Nanobody variants against the ribonuclease P protein component

The target is the protein component of Halothiobacillus ribonuclease P, the enzyme that trims the 5′ ends of precursor tRNAs. The binding site spans two helices, neighbouring loops and both ends of the chain shown.

Target sequence: MMASPKRFGFPVDVRLRRPDEYKRTLTSGKRVHCELLMAVVTPNQGANPRLGLAIAKRQTRLAHERNRVKRIARDHFRRHQAQWPSFDCVIMAKAGIEKVSNPELQIMMKQLFEKVAARCVGS

Starting nanobody: QVQLVESGGGMVQPGGSLRLSCAASGFTFDGFAMSWVRRAPGKGPEWVSTIFGVYGTTYYADSVKGRFTISRDNAKNTLYLQMNSLKPEDTALYYCARGVMGFPRDMLRTHWGQGTQVTVSS

Structure prediction before any mutation:
Amino acid sequence: MMASPKRFGFPVDVRLRRPDEYKRTLTSGKRVHCELLMAVVTPNQGANPRLGLAIAKRQTRLAHERNRVKRIARDHFRRHQAQWPSFDCVIMAKAGIEKVSNPELQIMMKQLFEKVAARCVGS
Amino acid sequence: QVQLVESGGGMVQPGGSLRLSCAASGFTFDGFAMSWVRRAPGKGPEWVSTIFGVYGTTYYADSVKGRFTISRDNAKNTLYLQMNSLKPEDTALYYCARGVMGFPRDMLRTHWGQGTQVTVSS
Repeated sequence: MMASPKRFGFPVDVRLRRPDEYKRTLTSGKRVHCELLMAVVTPNQGANPRLGLAIAKRQTRLAHERNRVKRIARDHFRRHQAQWPSFDCVIMAKAGIEKVSNPELQIMMKQLFEKVAARCVGS
Repeated sequence: QVQLVESGGGMVQPGGSLRLSCAASGFTFDGFAMSWVRRAPGKGPEWVSTIFGVYGTTYYADSVKGRFTISRDNAKNTLYLQMNSLKPEDTALYYCARGVMGFPRDMLRTHWGQGTQVTVSS
């Protein structure tokens, strides 16, 4: 993937950033539910998994709660990143996620990512 | 440095059983999903089974479901594959792999063992 570490930057961007990438994933991907979280996942043409976050204000009104969900999702995605298939994955939160404690949300996120990855085996 | 060492292969008759082992080192084993992949003569790699680290959830290819059982012992950093009711079409070089083997390109990013040969023949 990356040559020797560079003093100028990171080797690969693992975030979905472009609106068309989000739209493609959300319209053609497989839906995966885990309690108050949902993901949509599709294979990608690249060599690395990528993560997108679409935490809607309609579902999670307070900005710090949306940021909490995003932080926990990003942290889990990056932890042991080598195990993920080369997918594009968009994570969303359902109503009520603000009532879930940080330890509970971490467990729920782990379970969501396992289910997402499981949809990629054997397919 | 990640190392995966498979063992337990051999020659058996149809209907027989074998138990494969994979010794892992150089990474936090219990934090990673682990997979078995096999390569039959003249064929590309075929995903066999995956076990996730924390909850131990397991998944199997349709061709082996009900006959093979993947397991792990996190205290020993060891992955296992119990293979029962073996058939000639199970003949292959079996590899232990770190991670979930979802797509063909995943082979380029993952660490593999050297493989252990399983031969099912009369």

All structures here are computer models, and all binding effects are predicted from them rather than measured. Numbering runs sequentially along each chain, with no antibody scheme. Mutations are always in the binder, mostly in its recognition loops, CDR1 to CDR3. Each trial is built on and compared with the current lead, the best design so far.

Q: Trial 1 changes G to E at position 31 in CDR1 and T to L at position 110 in CDR3. G31 grazes target H80 and Q83, while T110 has no lasting contact. What happens?

A: Computed binding goes up sharply, and this variant becomes the current lead. E31 rests against target H80 and hydrogen-bonds through its backbone to Q83, while L110 brushes target S4 and A82. Binder M101 also gains a backbone bond with target G122. Both loops may be better seated, but the mutations' effects cannot be separated.

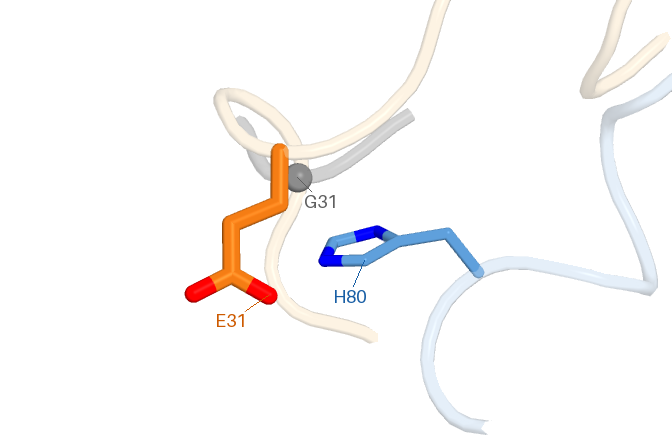
G to E at position 31 beside target H80, with the old side chain gray, the new one orange and target residues blue. Here and below, any dashes link polar atoms that lie close in one sampled model; the text counts only contacts that most of the models share.

Q: Trial 2 changes G to Y at position 99 and G to N at position 102, both in CDR3. G99 lightly touches target Q83, and G102 shares a backbone hydrogen bond with target S123. How does the pair fare?

A: It is predicted to be very harmful, and the binder has no reliable placement. Glycine permits tight turns and close approaches, so either added side chain might distort the loop.

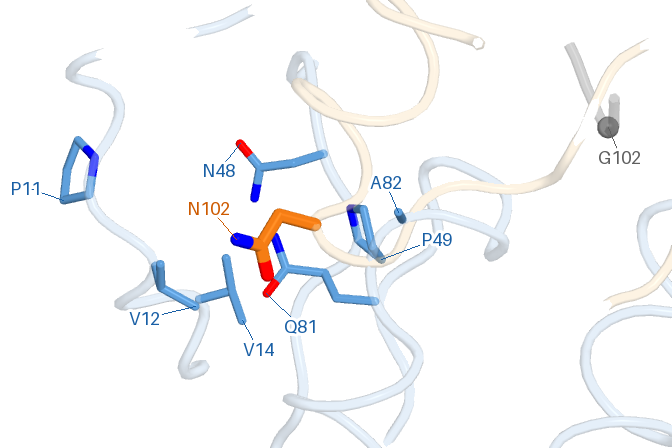
G to N at position 102, overlaid on the current lead's pose, with target residues including N48, P49, Q81 and A82.

Q: Trial 3 changes V to H at position 100 and F to R at position 103 in CDR3. V100 pairs its backbone with target Q83 and lies against P85 and A117; F103 meets target P43 and S123. What is the effect?

A: Computed binding goes down steeply, with no dependable bound arrangement. Histidine may suit valine's small nonpolar niche poorly, though the arginine could also contribute.

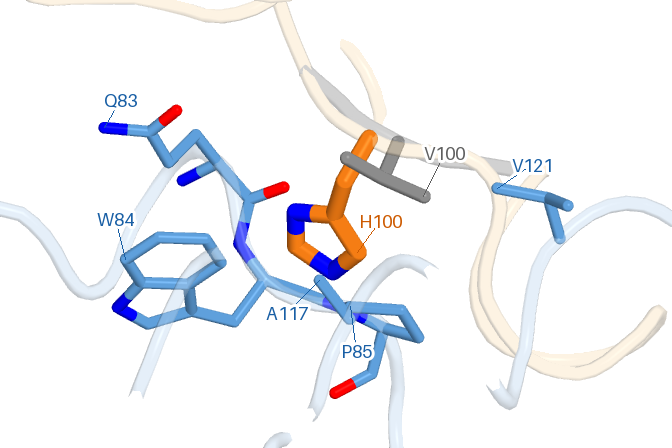
V to H at position 100, overlaid on the current lead's pose, with target Q83, P85, A117 and V121.

Q: Trial 4 changes T to W at position 50 in CDR2 and H to N at position 111 in CDR3. T50 just reaches target V121, and H111 skims target S4 and P5. What follows?

A: This variant is expected to be a much weaker binder. Its placement is uncertain, and such faint original contacts do not explain the loss. Crowding by tryptophan is one possibility.

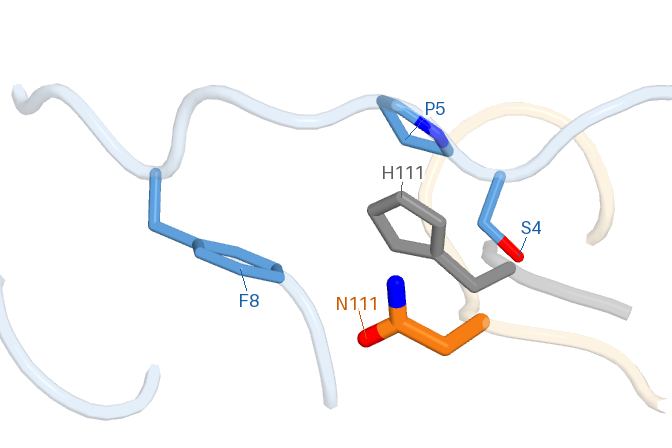
H to N at position 111, with target S4, P5 and F8.

Q: Trial 5 changes E to Y at position 31. E31 leans on target H80 and bonds through its backbone to Q83. How does tyrosine compare?

A: It is predicted to be harmless, with no clear gain, so the current lead keeps E31. Y31 still meets target H80 but loses the Q83 bond. Glutamate's charge therefore seems unnecessary here.

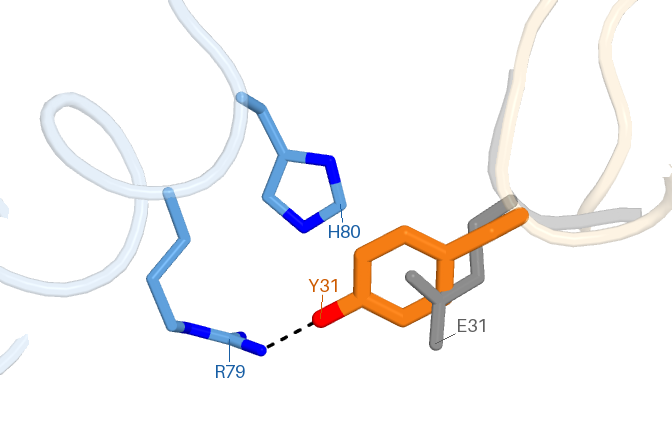
E to Y at position 31, with target R79 and H80.

Q: Trial 6 changes F to H at position 32 in CDR1 and V to P at position 100. F32 lies against target Q83, the residue V100 holds by a backbone hydrogen bond. What results?

A: The pair is predicted to be severely harmful, and no convincing complex forms in the model. Proline lacks a backbone NH and restricts the chain, which could disrupt the pairing with target Q83. The histidine's share is unknown.

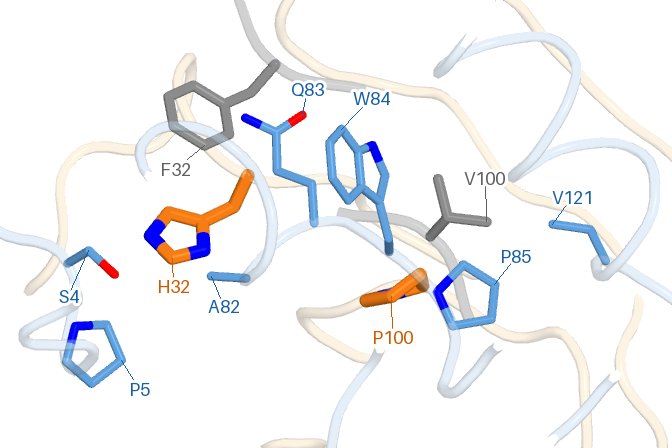
V to P at position 100 and F to H at position 32, with target A82, Q83, W84 and P85.

Q: Trial 7 changes F to Y at position 52 in CDR2 and R to K at position 109 in CDR3. F52 covers target E114, A117, A118 and V121. R109 hydrogen-bonds to the target backbone at A47, A82 and W84. How does the design respond?

A: Computed binding goes far down, leaving the binder's position unresolved. Tyrosine may bury a hydroxyl against a largely nonpolar helix face, and lysine may fail to reproduce arginine's spread of hydrogen bonds.

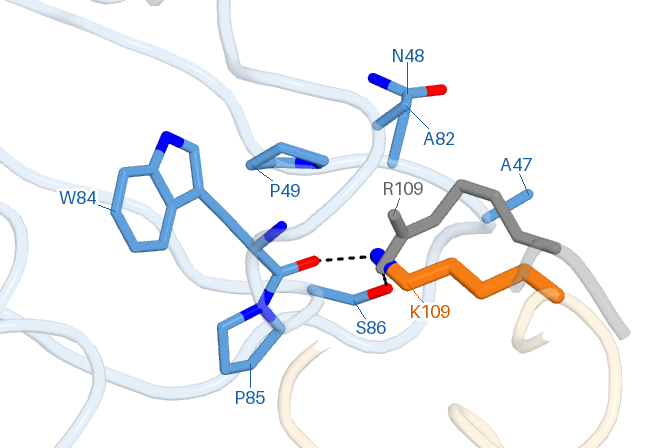
R to K at position 109, with target A47, N48, A82 and W84.

Q: Trial 8 changes F to L at position 32 and G to V at position 102. F32 contacts target Q83, and G102 pairs with the backbone of target S123. What does this do?

A: The variant is expected to be a weaker binder. V102 meets target P85 and C120 but lacks the S123 bond. L32 only grazes target H80 and Q83, and binder E31 loses its hold on both. A looser CDR1 may outweigh the new packing.

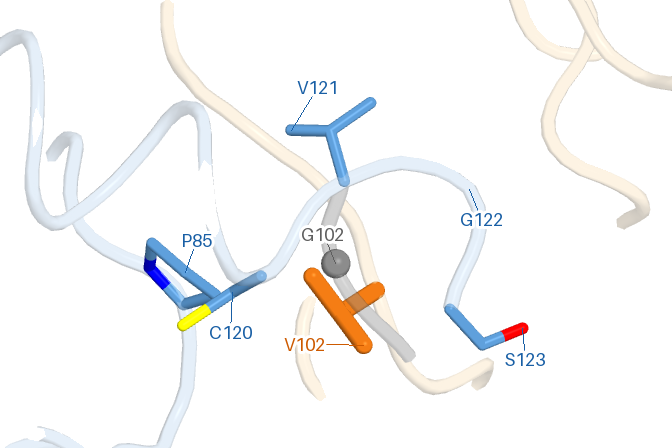
G to V at position 102, with target P85, C120 and S123.

Q: Trial 9 changes only V to F at position 100, where valine sits against target P85 and A117. What is the outcome?

A: This mutation is predicted to be very harmful, and the binder cannot be placed reliably. Both residues are nonpolar, so the ring's size is the likely problem.

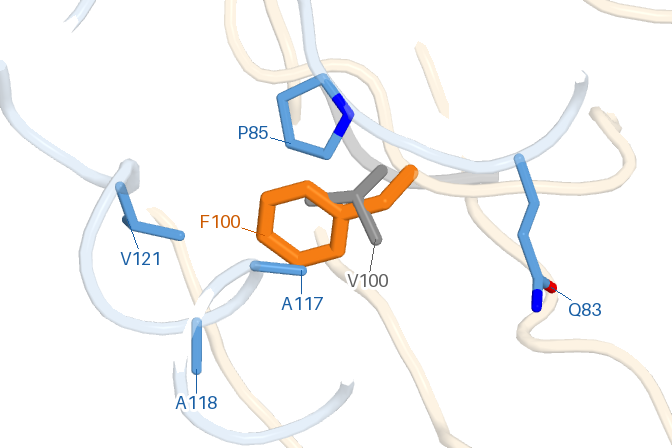
V to F at position 100, with target Q83, P85, A117 and V121.

Q: Trial 10 changes F to V at position 52 and G to S at position 53 in CDR2. F52 spans the target surface from E114 to V121, and G53 brushes target E114. What happens?

A: Computed binding goes down greatly, with no trustworthy model of the complex. Valine may be too short to cover the helix, or serine may disturb a turn that needs glycine.

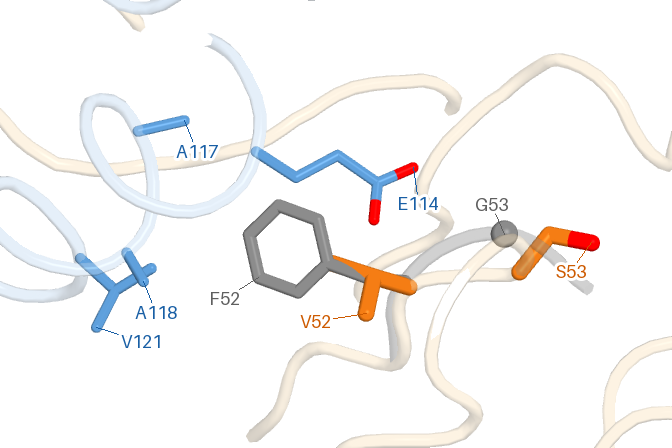
F to V at position 52 and G to S at position 53, overlaid on the current lead's pose, with target E114, A117, A118 and V121.

Q: Trial 11 changes F to S at position 103, where the ring rests on target P43 and S123. How does serine fare?

A: It is predicted to be helpful, and S103 joins E31 and L110 in the current lead. Serine only skims target S123, and some contacts elsewhere disappear, so contacts do not explain the gain. Perhaps the ring is awkward for the loop to accommodate.

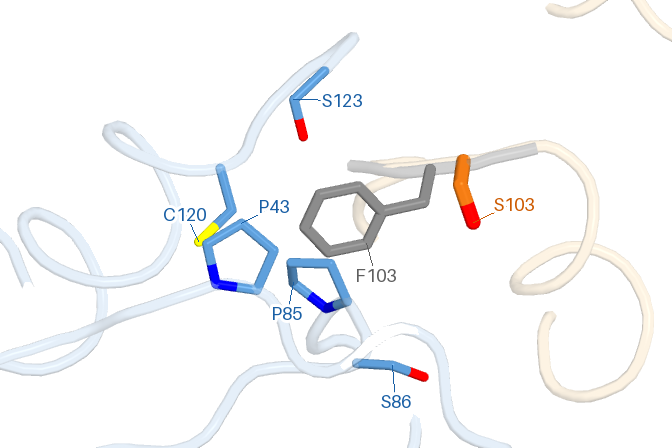
F to S at position 103, with target P43, P85 and S123.

Q: Trial 12 changes V to S at position 54 and Y to R at position 55 in CDR2. V54 touches target K110, Y55 touches target Q111 and K115, and both backbones bond to target E114. What follows?

A: The variant is expected to be a far weaker binder, and its placement is unclear. Arginine may be repelled by the nearby target lysines, while serine offers less nonpolar surface than valine.

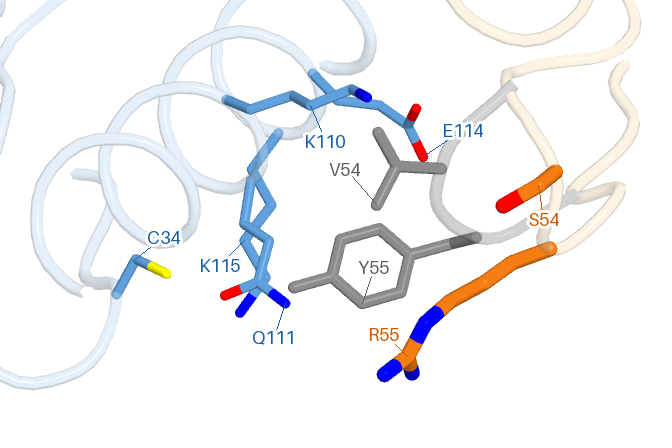
Y to R at position 55 and V to S at position 54, overlaid on the current lead's pose, with target K110, Q111, E114 and K115.

Q: Trial 13 changes Y to L at position 55 and G to H at position 102. Y55 lies along target Q111, E114 and K115; G102 now lightly touches target P85, C120, G122 and S123. What is the effect?

A: Computed binding goes up, and both mutations enter the current lead. L55 keeps most of tyrosine's contacts. H102 nestles against target P43, P85 and C120 and hydrogen-bonds to the target backbone at C120, G122 and S123. This grip on the target's tail plausibly helps, although neither mutation is tested alone.

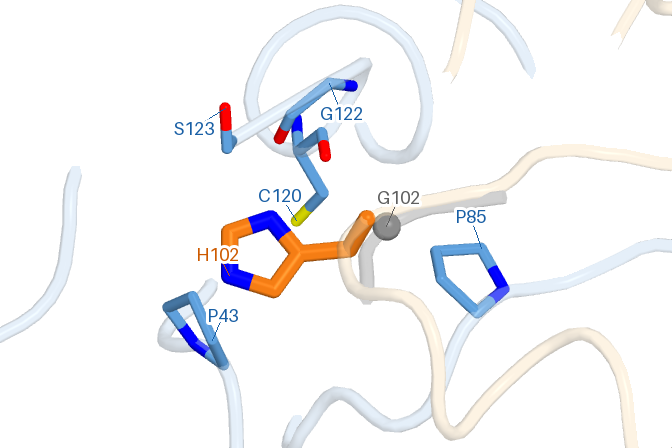
G to H at position 102, with target P43, P85, C120, G122 and S123.

Q: Trial 14 changes R to L at position 109. R109 rests on target N48 and hydrogen-bonds to target S86 and the backbone of A47 and W84. How does leucine compare?

A: It is predicted to be highly harmful. L109 scarcely reaches target P5 and A47, and binder W112 loses its bond to target S4. Leucine's side chain cannot donate hydrogen bonds, which probably explains the drop.

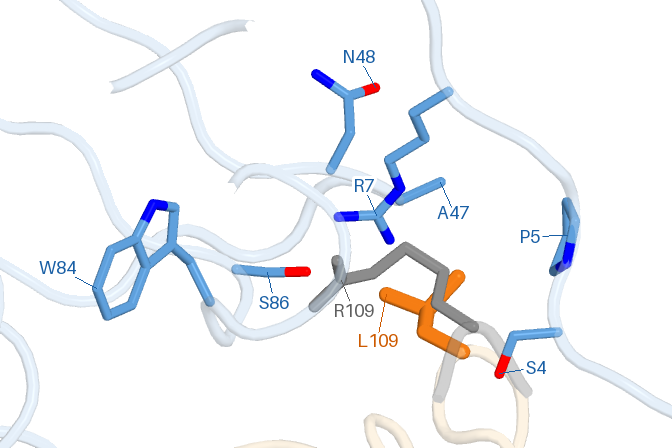
R to L at position 109, with target A47, N48, W84 and S86.

Q: Trial 15 changes L to Q at position 108 and R to Y at position 109 in CDR3. L108 brushes target P5, while R109 bridges target A47, W84 and S86. What results?

A: Computed binding goes down. Q108 makes no lasting contact, Y109 lies against target R7 and A47, and binder D106 loses its bond to the backbone of target S86. Ring packing apparently does not replace arginine's hydrogen bonds, though glutamine may also matter.

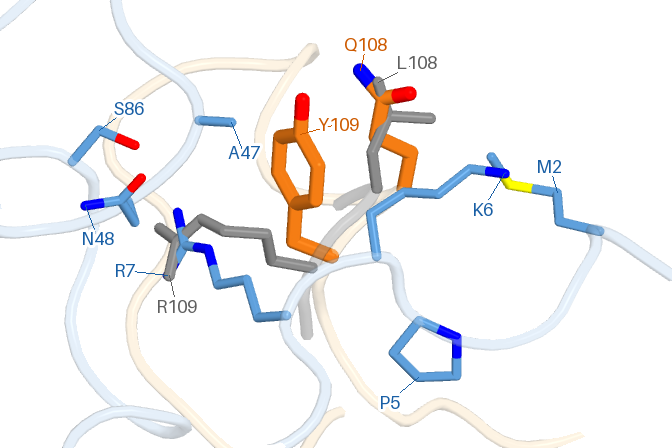
R to Y at position 109 and L to Q at position 108, with target P5, R7, A47 and S86.

Q: Trial 16 changes F to Y at position 52 and D to T at position 106. F52 covers target E114, A117, A118 and V121; D106, in CDR3, touches target P85 and hydrogen-bonds to S86. How does the pair fare?

A: A much weaker binder is expected, with no reliable bound structure. Both trials containing Y52 fare badly, casting suspicion on its hydroxyl, but losing aspartate's bonds could also be responsible.

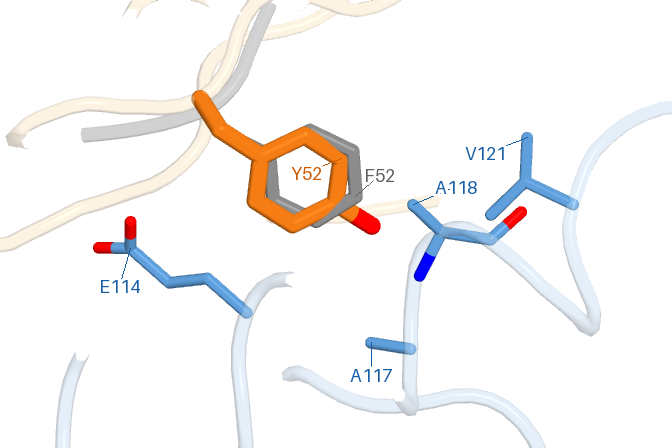
F to Y at position 52, with target E114, A117, A118 and V121.

Q: Trial 17 changes E to Y at position 31 and G to H at position 99. E31 contacts target H80 and Q83, and G99 grazes target Q83. What happens?

A: Computed binding goes down sharply, and the binder's placement is uncertain. Because Y31 alone is tolerated in trial 5, H99 is the likelier cause, perhaps by crowding the base of CDR3.

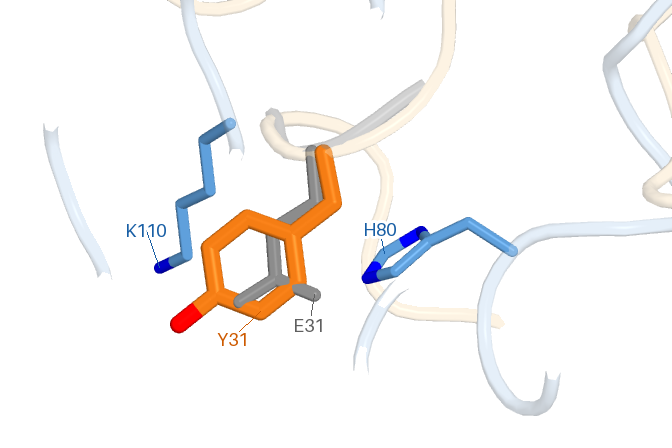
E to Y at position 31, overlaid on the current lead's pose, with target H80 and K110.

The best design overall comes from trial 13. It carries E31, L55, H102, S103 and L110 and is expected to be a much stronger binder than the start, with a confidently modelled interface.

Final sequence: QVQLVESGGGMVQPGGSLRLSCAASGFTFDEFAMSWVRRAPGKGPEWVSTIFGVLGTTYYADSVKGRFTISRDNAKNTLYLQMNSLKPEDTALYYCARGVMHSPRDMLRLHWGQGTQVTVSS

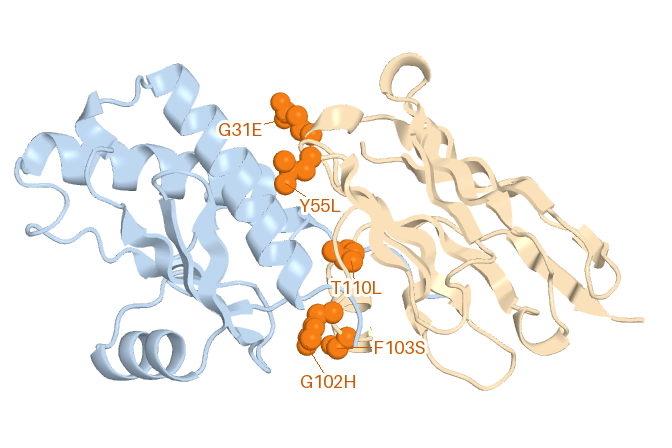
The final complex, with the target pale blue, the binder pale orange and side chains that differ from the start as orange spheres.

For this target, the predictions favor nonpolar packing on its last helix and tail, combined with hydrogen bonds to its exposed backbone. Binder W47, F52, V54, L55 and Y59 cover the target from K110 to G122, while CDR1 holds target H80 and Q83. In CDR3, they favor a compact valine at 100, serine over phenylalanine at 103, and arginine at 109 to bridge the target's loops. Glycine at 99, histidine at 102 and aspartate at 106 also look suitable, though that evidence comes from paired mutations.

The predictions argue most directly against a bulky ring at binder position 100 and against losing arginine's hydrogen bonds at 109. More tentatively, they discourage large residues at 99, replacing F52, and placing positive charge at 55 beside the target's lysines.